# Reshaping a nanobody against a bacterial metal-dependent hydrolase

A phenylalanine, set just ahead of a proline in a surface loop, is the landmark of this site on a bacterial metal-dependent hydrolase. Neighboring loops supply further aromatic rings, histidines and aspartates, while nearby helices carry charged side chains.

Target sequence: MSQGHIRWLGHSFVEFTTGEGHVVLFDPWTKEDGNPGASVTLEDITRADLVLVSHDHFDHTASAVAICEKTGAMLGGAVQTMAKIGESGFDKEKIGNFGMGFLIGGGLDLDWVTVRATPAFHASDSSVAIGLIVKAPDGTTIYFGGDTGIFGDMALWARLYPLDIAILPIGGIFTMDAYQASEAVKLLQPKAVMPVHYGSFPIIAKTAEEFTKLCGEKTPGVQVIAPAVGERVELA

Starting nanobody: QLQLVESGGGLVQAGGSLRLSCTASGSSDFMGWFRQGPGKEREFVAYIGVSVDDTYYADSVKGRFTISRDNAKNTLYLQMNSLKSEDTAVYYCAAFHFLSSDPPVWGKGTRVTVSS

Predicted starting complex, target first:
Amino acid sequence: MSQGHIRWLGHSFVEFTTGEGHVVLFDPWTKEDGNPGASVTLEDITRADLVLVSHDHFDHTASAVAICEKTGAMLGGAVQTMAKIGESGFDKEKIGNFGMGFLIGGGLDLDWVTVRATPAFHASDSSVAIGLIVKAPDGTTIYFGGDTGIFGDMALWARLYPLDIAILPIGGIFTMDAYQASEAVKLLQPKAVMPVHYGSFPIIAKTAEEFTKLCGEKTPGVQVIAPAVGERVELA
Amino acid sequence: QLQLVESGGGLVQAGGSLRLSCTASGSSDFMGWFRQGPGKEREFVAYIGVSVDDTYYADSVKGRFTISRDNAKNTLYLQMNSLKSEDTAVYYCAAFHFLSSDPPVWGKGTRVTVSS
Repeated sequence: MSQGHIRWLGHSFVEFTTGEGHVVLFDPWTKEDGNPGASVTLEDITRADLVLVSHDHFDHTASAVAICEKTGAMLGGAVQTMAKIGESGFDKEKIGNFGMGFLIGGGLDLDWVTVRATPAFHASDSSVAIGLIVKAPDGTTIYFGGDTGIFGDMALWARLYPLDIAILPIGGIFTMDAYQASEAVKLLQPKAVMPVHYGSFPIIAKTAEEFTKLCGEKTPGVQVIAPAVGERVELA
Repeated sequence: QLQLVESGGGLVQAGGSLRLSCTASGSSDFMGWFRQGPGKEREFVAYIGVSVDDTYYADSVKGRFTISRDNAKNTLYLQMNSLKSEDTAVYYCAAFHFLSSDPPVWGKGTRVTVSS
């Protein structure tokens, strides 16, 4: 009956555990790899089945290979980012789609999860930045925006894949700030929204307070979930 | 190619002070201090950004530690006051680049031992 749970592990590192116990990690960056907001170390991560990276910046990929090597998890992300990781020595048989990854509009289909890549308007060195829609077998659908500015086609993607939860950057400077992200919630129309990409760097937003306030004004029907780092949030 | 060299570690009594230094061979977008205590994983202590006075501290050190930098000398400092036994660790300097796939550069570390 559980739809699983989510933990915010600091910065953009998010853990989704499905109702059947499969674990998806987004943009992993552990404590010892330099994440100032992290609650977990590599030693603490005992299980992952899929690791997804939204783009190749260090603060979104730093711990991906180590976690996959430790847990046996499959790695997924943009084609050229996966190629770069494979060239650095990572086992390409552990990369989704036969070592190729995916691009915007495509994705990954496993027996226990589907992934679809959306646009993201952000820099990336090896490929385009992407957002990720993840759907569990019970129908639980998660949008992980990655680093992105706001864009109108968020409404189109949400129409195609109605969202239980949207995970959005709110830090500003390099991503949406609270003003833009609260407007993105109107476009995405999720049941719930979780802010990420804040409280971790000196220059970006320190708290989710402004975002929560704006969502309360703009989208009062959308639950704002701003947990403590490491706090387990049950999905209904 | 960027190299970081820490110094200033040593043995100090609880309640005392130390100042750590980190000399960089070149510039970076922002720098920070991390530490690794006995039997623990490396953890964040403080960052200083590209903007003047743009600093961020771990809760465990707020009010006791001050990070600063001298850009003319490419040197990062950590002033550690009111030291506790829990602050015993190897302290590492790190240099980061925003919006880059390159990993941070780490120094070799300097040992701080706080005795009771």

The structures and binding effects described here, however plausible, were computed rather than measured. Residues are numbered sequentially along each chain, not by an antibody scheme. Each variant was built on the working design, the best at that point, and compared with it.

## L99→F

Replacing leucine with phenylalanine at position 99, in the nanobody's third binding loop (CDR3), was predicted to be tolerated. L99 had rested against target H57 and F174, with a hydrogen bond from its backbone to H57. F99 retained only F174. Meanwhile, binder F96 reached target G34, and binder F98 exchanged target F174 for W29 and D59. These gains and losses may have balanced, and leucine was kept.

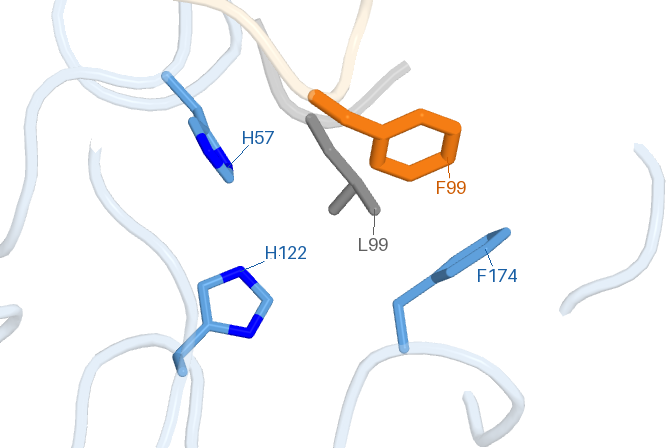
L99→F is shown with the old side chain in gray, the new one in orange, and target H57, H122 and F174 in blue. These views use one predicted model apiece and draw its polar contacts as dashes; the description keeps to bonds found in a majority of the models.

## F98→L

Next door, F98→L left predicted binding essentially unchanged. The ring had contacted target F174, F201 and I203, and leucine held on to all but I203. Binder Y47 also lost touch with target F201. A smaller hydrophobic side chain apparently sufficed on this nonpolar patch, but it was not adopted.

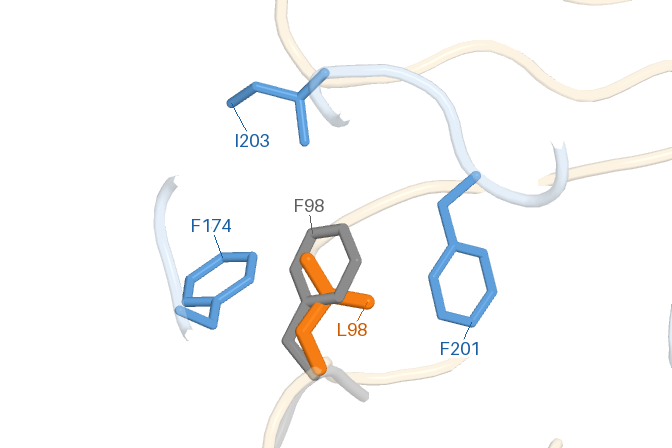
F98→L is shown with target F174, F201 and I203.

## S100→Y

The CDR3 variant S100→Y ranked about level with the working design. Both residues formed a backbone-to-backbone hydrogen bond with target F58, which probably explains why so large a change of side chain mattered little. Binder F98 gained target D59, while binder L99 stopped packing against target H57. Serine stayed.

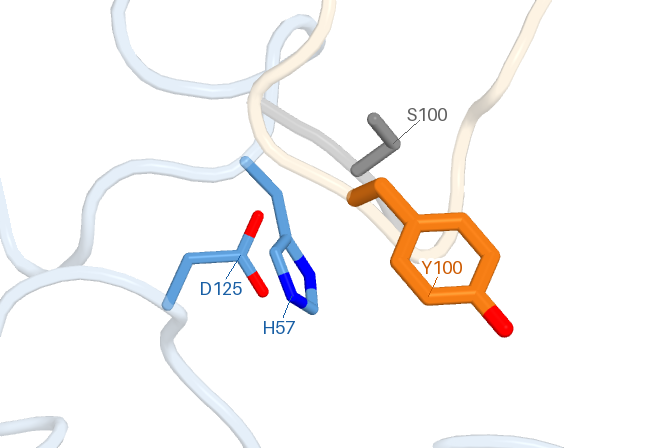
S100→Y appears beside target H57 and D125.

## P104→Y

Near the end of CDR3, P104→Y was predicted to be severely damaging. Proline had lain against target F58, whereas the tyrosine variant could not be placed reliably on the target. Proline both restrains a loop and fits well against aromatic rings, so lost rigidity or excess bulk could have been responsible. The working design retained P104.

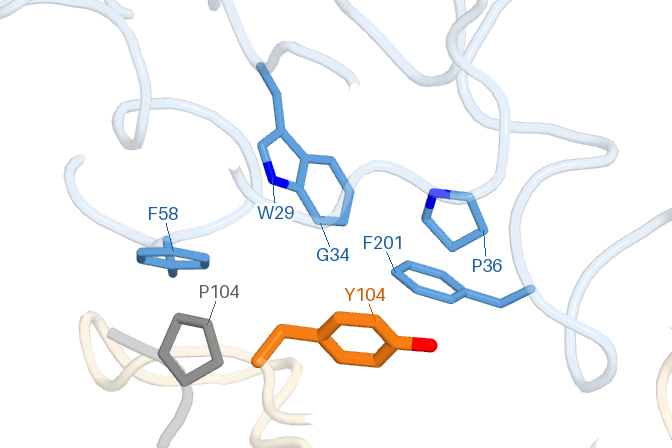
P104→Y is shown among target W29, G34, P36, F58 and F201.

## Y56→T

At the edge of the second binding loop (CDR2), Y56→T was predicted to improve binding. Tyrosine had hydrogen-bonded to the backbone of target G199 and leaned on S200 and P202. Threonine instead hydrogen-bonded to target K206, which also formed a salt bridge with binder D54.

Removing the large ring may have let the lysine approach these polar partners. That apparently outweighed the losses, which included the contact of binder Y47 with target F201 and the hydrogen bond from binder S101 to target K84. This variant became the working design.

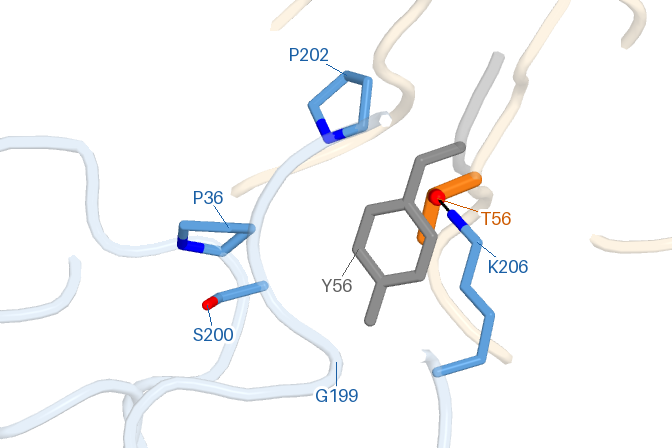
Y56→T is shown with target P36, G199, S200, P202 and K206.

## S100→K

Predicted binding was weaker with S100→K in CDR3. The backbone hydrogen bond to target F58 survived, but binder T56 lost its hydrogen bond to target K206. Binder F30 gained target I203, and binder S101 recovered its bond to target K84. Since bulky tyrosine had been tolerated here, the positive charge seems a likelier cause than size, although the local contacts did not settle the matter. Lysine was discarded.

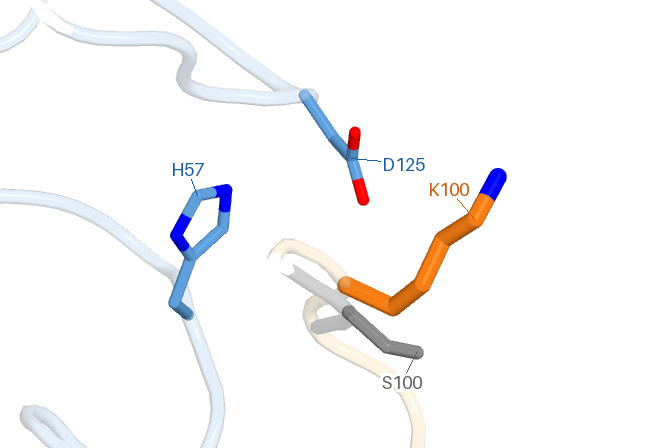
S100→K appears beside target H57 and D125.

## F98→P

Proline in place of CDR3 residue F98 was computed to be neutral. Of target F174, F201 and I203, it touched only F174. However, binder D54 picked up target I203, and binder S101 hydrogen-bonded to target K84, perhaps compensating for the missing ring. Phenylalanine remained in the working design.

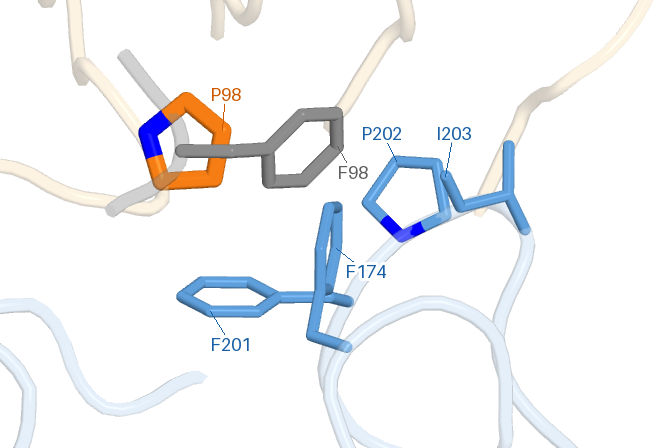
F98→P is shown with target F174, F201, P202 and I203.

## G49→S/T56→V

The paired substitutions G49→S/T56→V, in and beside CDR2, were predicted to be advantageous. Glycine had only grazed target P202, and serine brushed P202 and I203 just as lightly. Valine gave up the threonine hydrogen bond to target K206 and settled against F201 and P202. Elsewhere, binder F30 met target I203, binder Y47 regained target F201, and binder E43 formed a salt bridge with target K31.

Valine resembles threonine in shape but has a methyl in place of the hydroxyl, which plausibly suits this hydrophobic surface. Neither substitution was tried alone, so the credit cannot be divided. Both were carried forward.

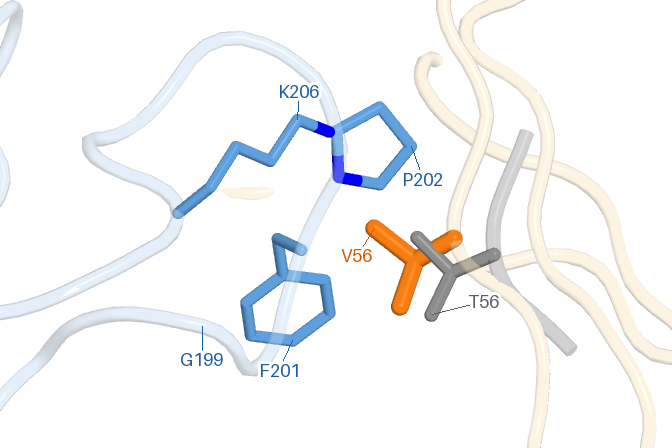
T56→V is shown with target G199, F201, P202 and K206.

## D54→S

In CDR2, D54→S was computed to be unfavorable. Like aspartate, serine contacted target P202 and I203 and hydrogen-bonded to the I203 backbone, but it could not form the salt bridge with K206. Binder F98 replaced binder F30 against target I203, and binder Y47 lost target F201. With the other contacts at position 54 preserved, the missing charge pair was the likeliest explanation. Aspartate was retained.

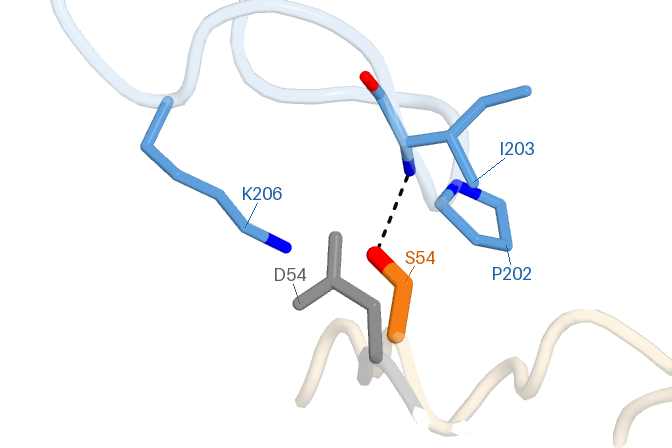
D54→S appears with target P202, I203 and K206.

## F96→S

The variant with F96→S, near the start of CDR3, ranked better. Phenylalanine had touched target F58 and F201, while serine made no lasting contact with the target. Binder F98 regained target I203 as binder F30 withdrew from P202 and I203. Binder E41 came to rest against target E32 and was no longer close to the like-charged target E43.

Relief of crowding or of charge repulsion may have contributed, but the contacts offered no clear explanation. F96→S joined the working design.

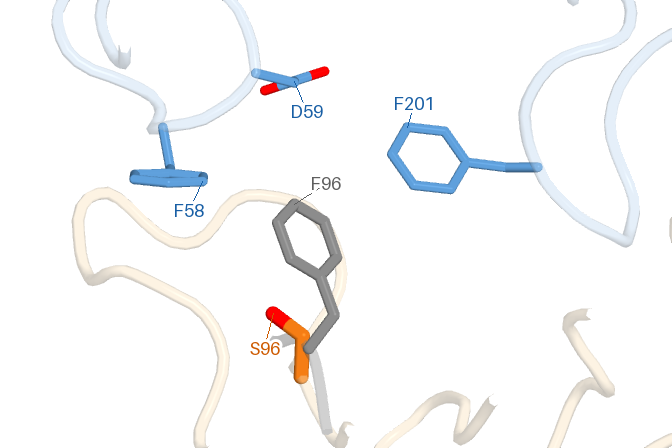
F96→S is shown with target F58, D59 and F201.

## Y47→F/S101→V

Combining Y47→F at the edge of CDR2 with S101→V in CDR3 made little difference to predicted binding. F47 lay against target P36, F201 and P202 just as tyrosine had, suggesting that the ring mattered more than its hydroxyl. V101 kept contact with target D56 and traded the serine hydrogen bond to D125 for packing against H57 and D125. Opposing effects could not be excluded, and neither substitution was kept.

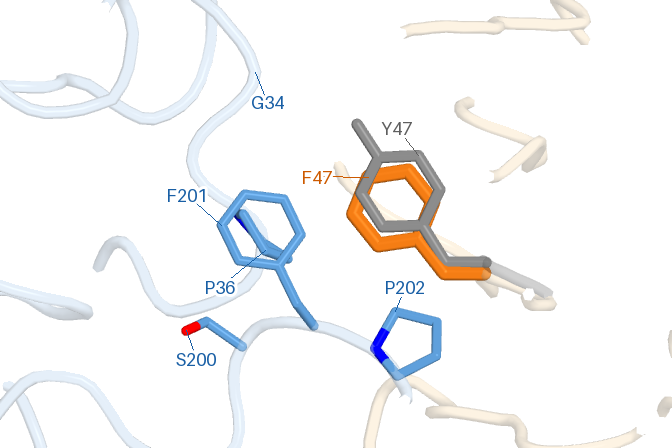
Y47→F is shown among target G34, P36, S200, F201 and P202.

## L99→P/P103→R

Together, the CDR3 substitutions L99→P/P103→R were predicted to impair binding. P99 still touched target F174 but lost both the packing and the backbone hydrogen bond with H57. R103 lay against target F58, as proline had. Binder F30 shifted from target F201 to P202 and I203, which binder S49 and F98 respectively left, and binder E41 again neared target E43.

Proline lacks an amide hydrogen and restricts the backbone, so adding one and removing another may have reshaped the loop. Neither substitution could be blamed alone, and the pair was dropped.

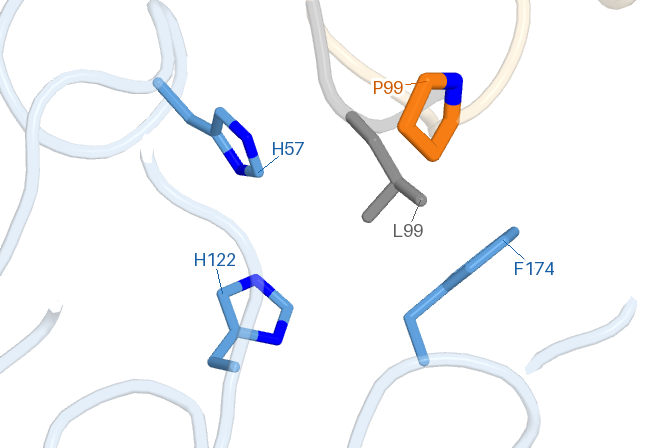
L99→P appears with target H57, H122 and F174.

## F98→I

The CDR3 substitution F98→I was predicted to be tolerated. Isoleucine kept target F174 but let go of F201 and I203. Binder F30 took up target P202 and I203, and binder S101 bonded to target K84. As with proline at this position, other residues seemed to cover for the lost ring. The working design was unchanged.

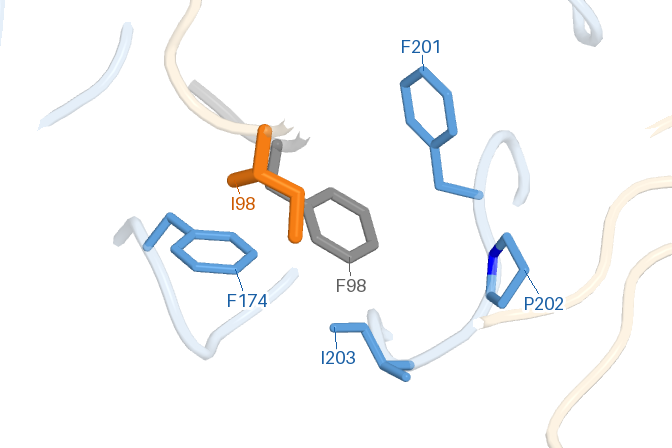
F98→I is shown with target F174, F201, P202 and I203.

## S49→N

With S49→N in CDR2, predicted binding was far weaker. Serine by now sat against target P202, but the asparagine variant gave no dependable model of the complex. Because glycine and serine had both fitted, the space may simply have been too tight for a larger amide side chain. Serine was kept.

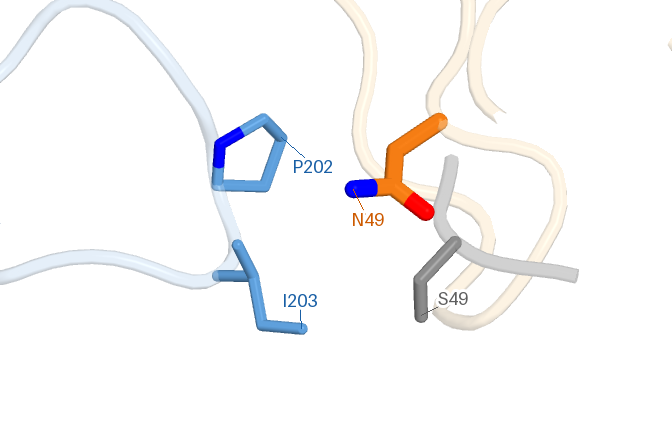
S49→N appears beside target P202 and I203.

## D102→L

Exchanging aspartate for leucine in CDR3, D102→L, left the ranking about the same. Each side chain only skimmed target F58, so neither charge nor hydrophobicity seemed to count for much here. Binder E41 moved near target E43 without an evident net penalty. Leucine was not carried forward.

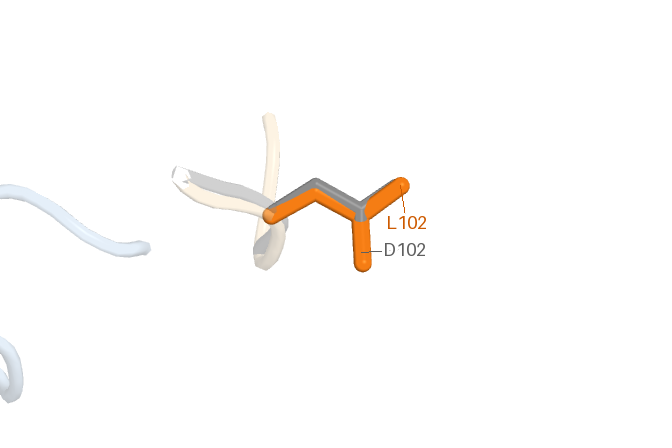
D102→L is shown with no target residue near enough to be drawn.

## The resulting design: G49→S/Y56→V/F96→S

The best design overall carried G49→S/Y56→V/F96→S. It ranked far better than the starting nanobody, and its interface was predicted with confidence.

Final sequence: QLQLVESGGGLVQAGGSLRLSCTASGSSDFMGWFRQGPGKEREFVAYISVSVDDTVYADSVKGRFTISRDNAKNTLYLQMNSLKSEDTAVYYCAASHFLSSDPPVWGKGTRVTVSS

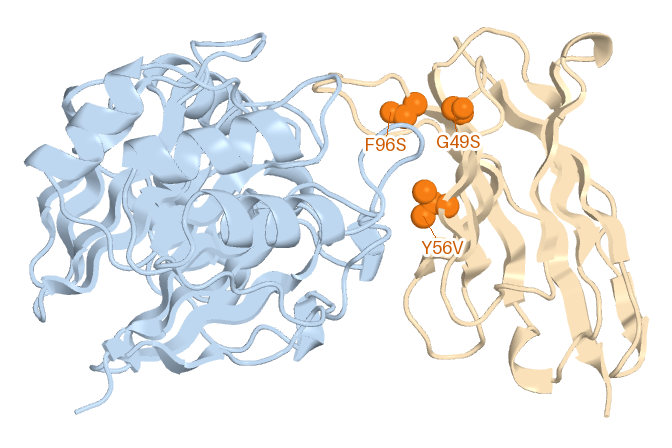
The whole final complex is shown with the target in pale blue, the binder in pale orange, and side chains that differ from the start as orange spheres.

## What the target wants from a binder

The predictions favor hydrophobic cover for target F201, P202 and I203, supplied largely by an aromatic ring at binder position 47, a compact valine at 56, and F30 and F98. Beside this patch, they favor a small residue at 49 and aspartate at 54 to pair with target K206. Binder E43 adds a salt bridge to target K31, while framework residues F34 and F44 rest on target G34 and P36.

Around target H57 and F58, the predictions favor preserving the shape of CDR3, with backbone hydrogen bonds from binder L99 and S100 and prolines at 103 and 104. Serine is preferred to phenylalanine at 96. Position 98 accepts several nonpolar side chains that reach target F174, and 102 accepts either aspartate or leucine.

The predictions argue most strongly against tyrosine at binder position 104 and asparagine at 49. They also disfavor lysine at 100, serine in place of the charged D54, and the combination L99→P/P103→R.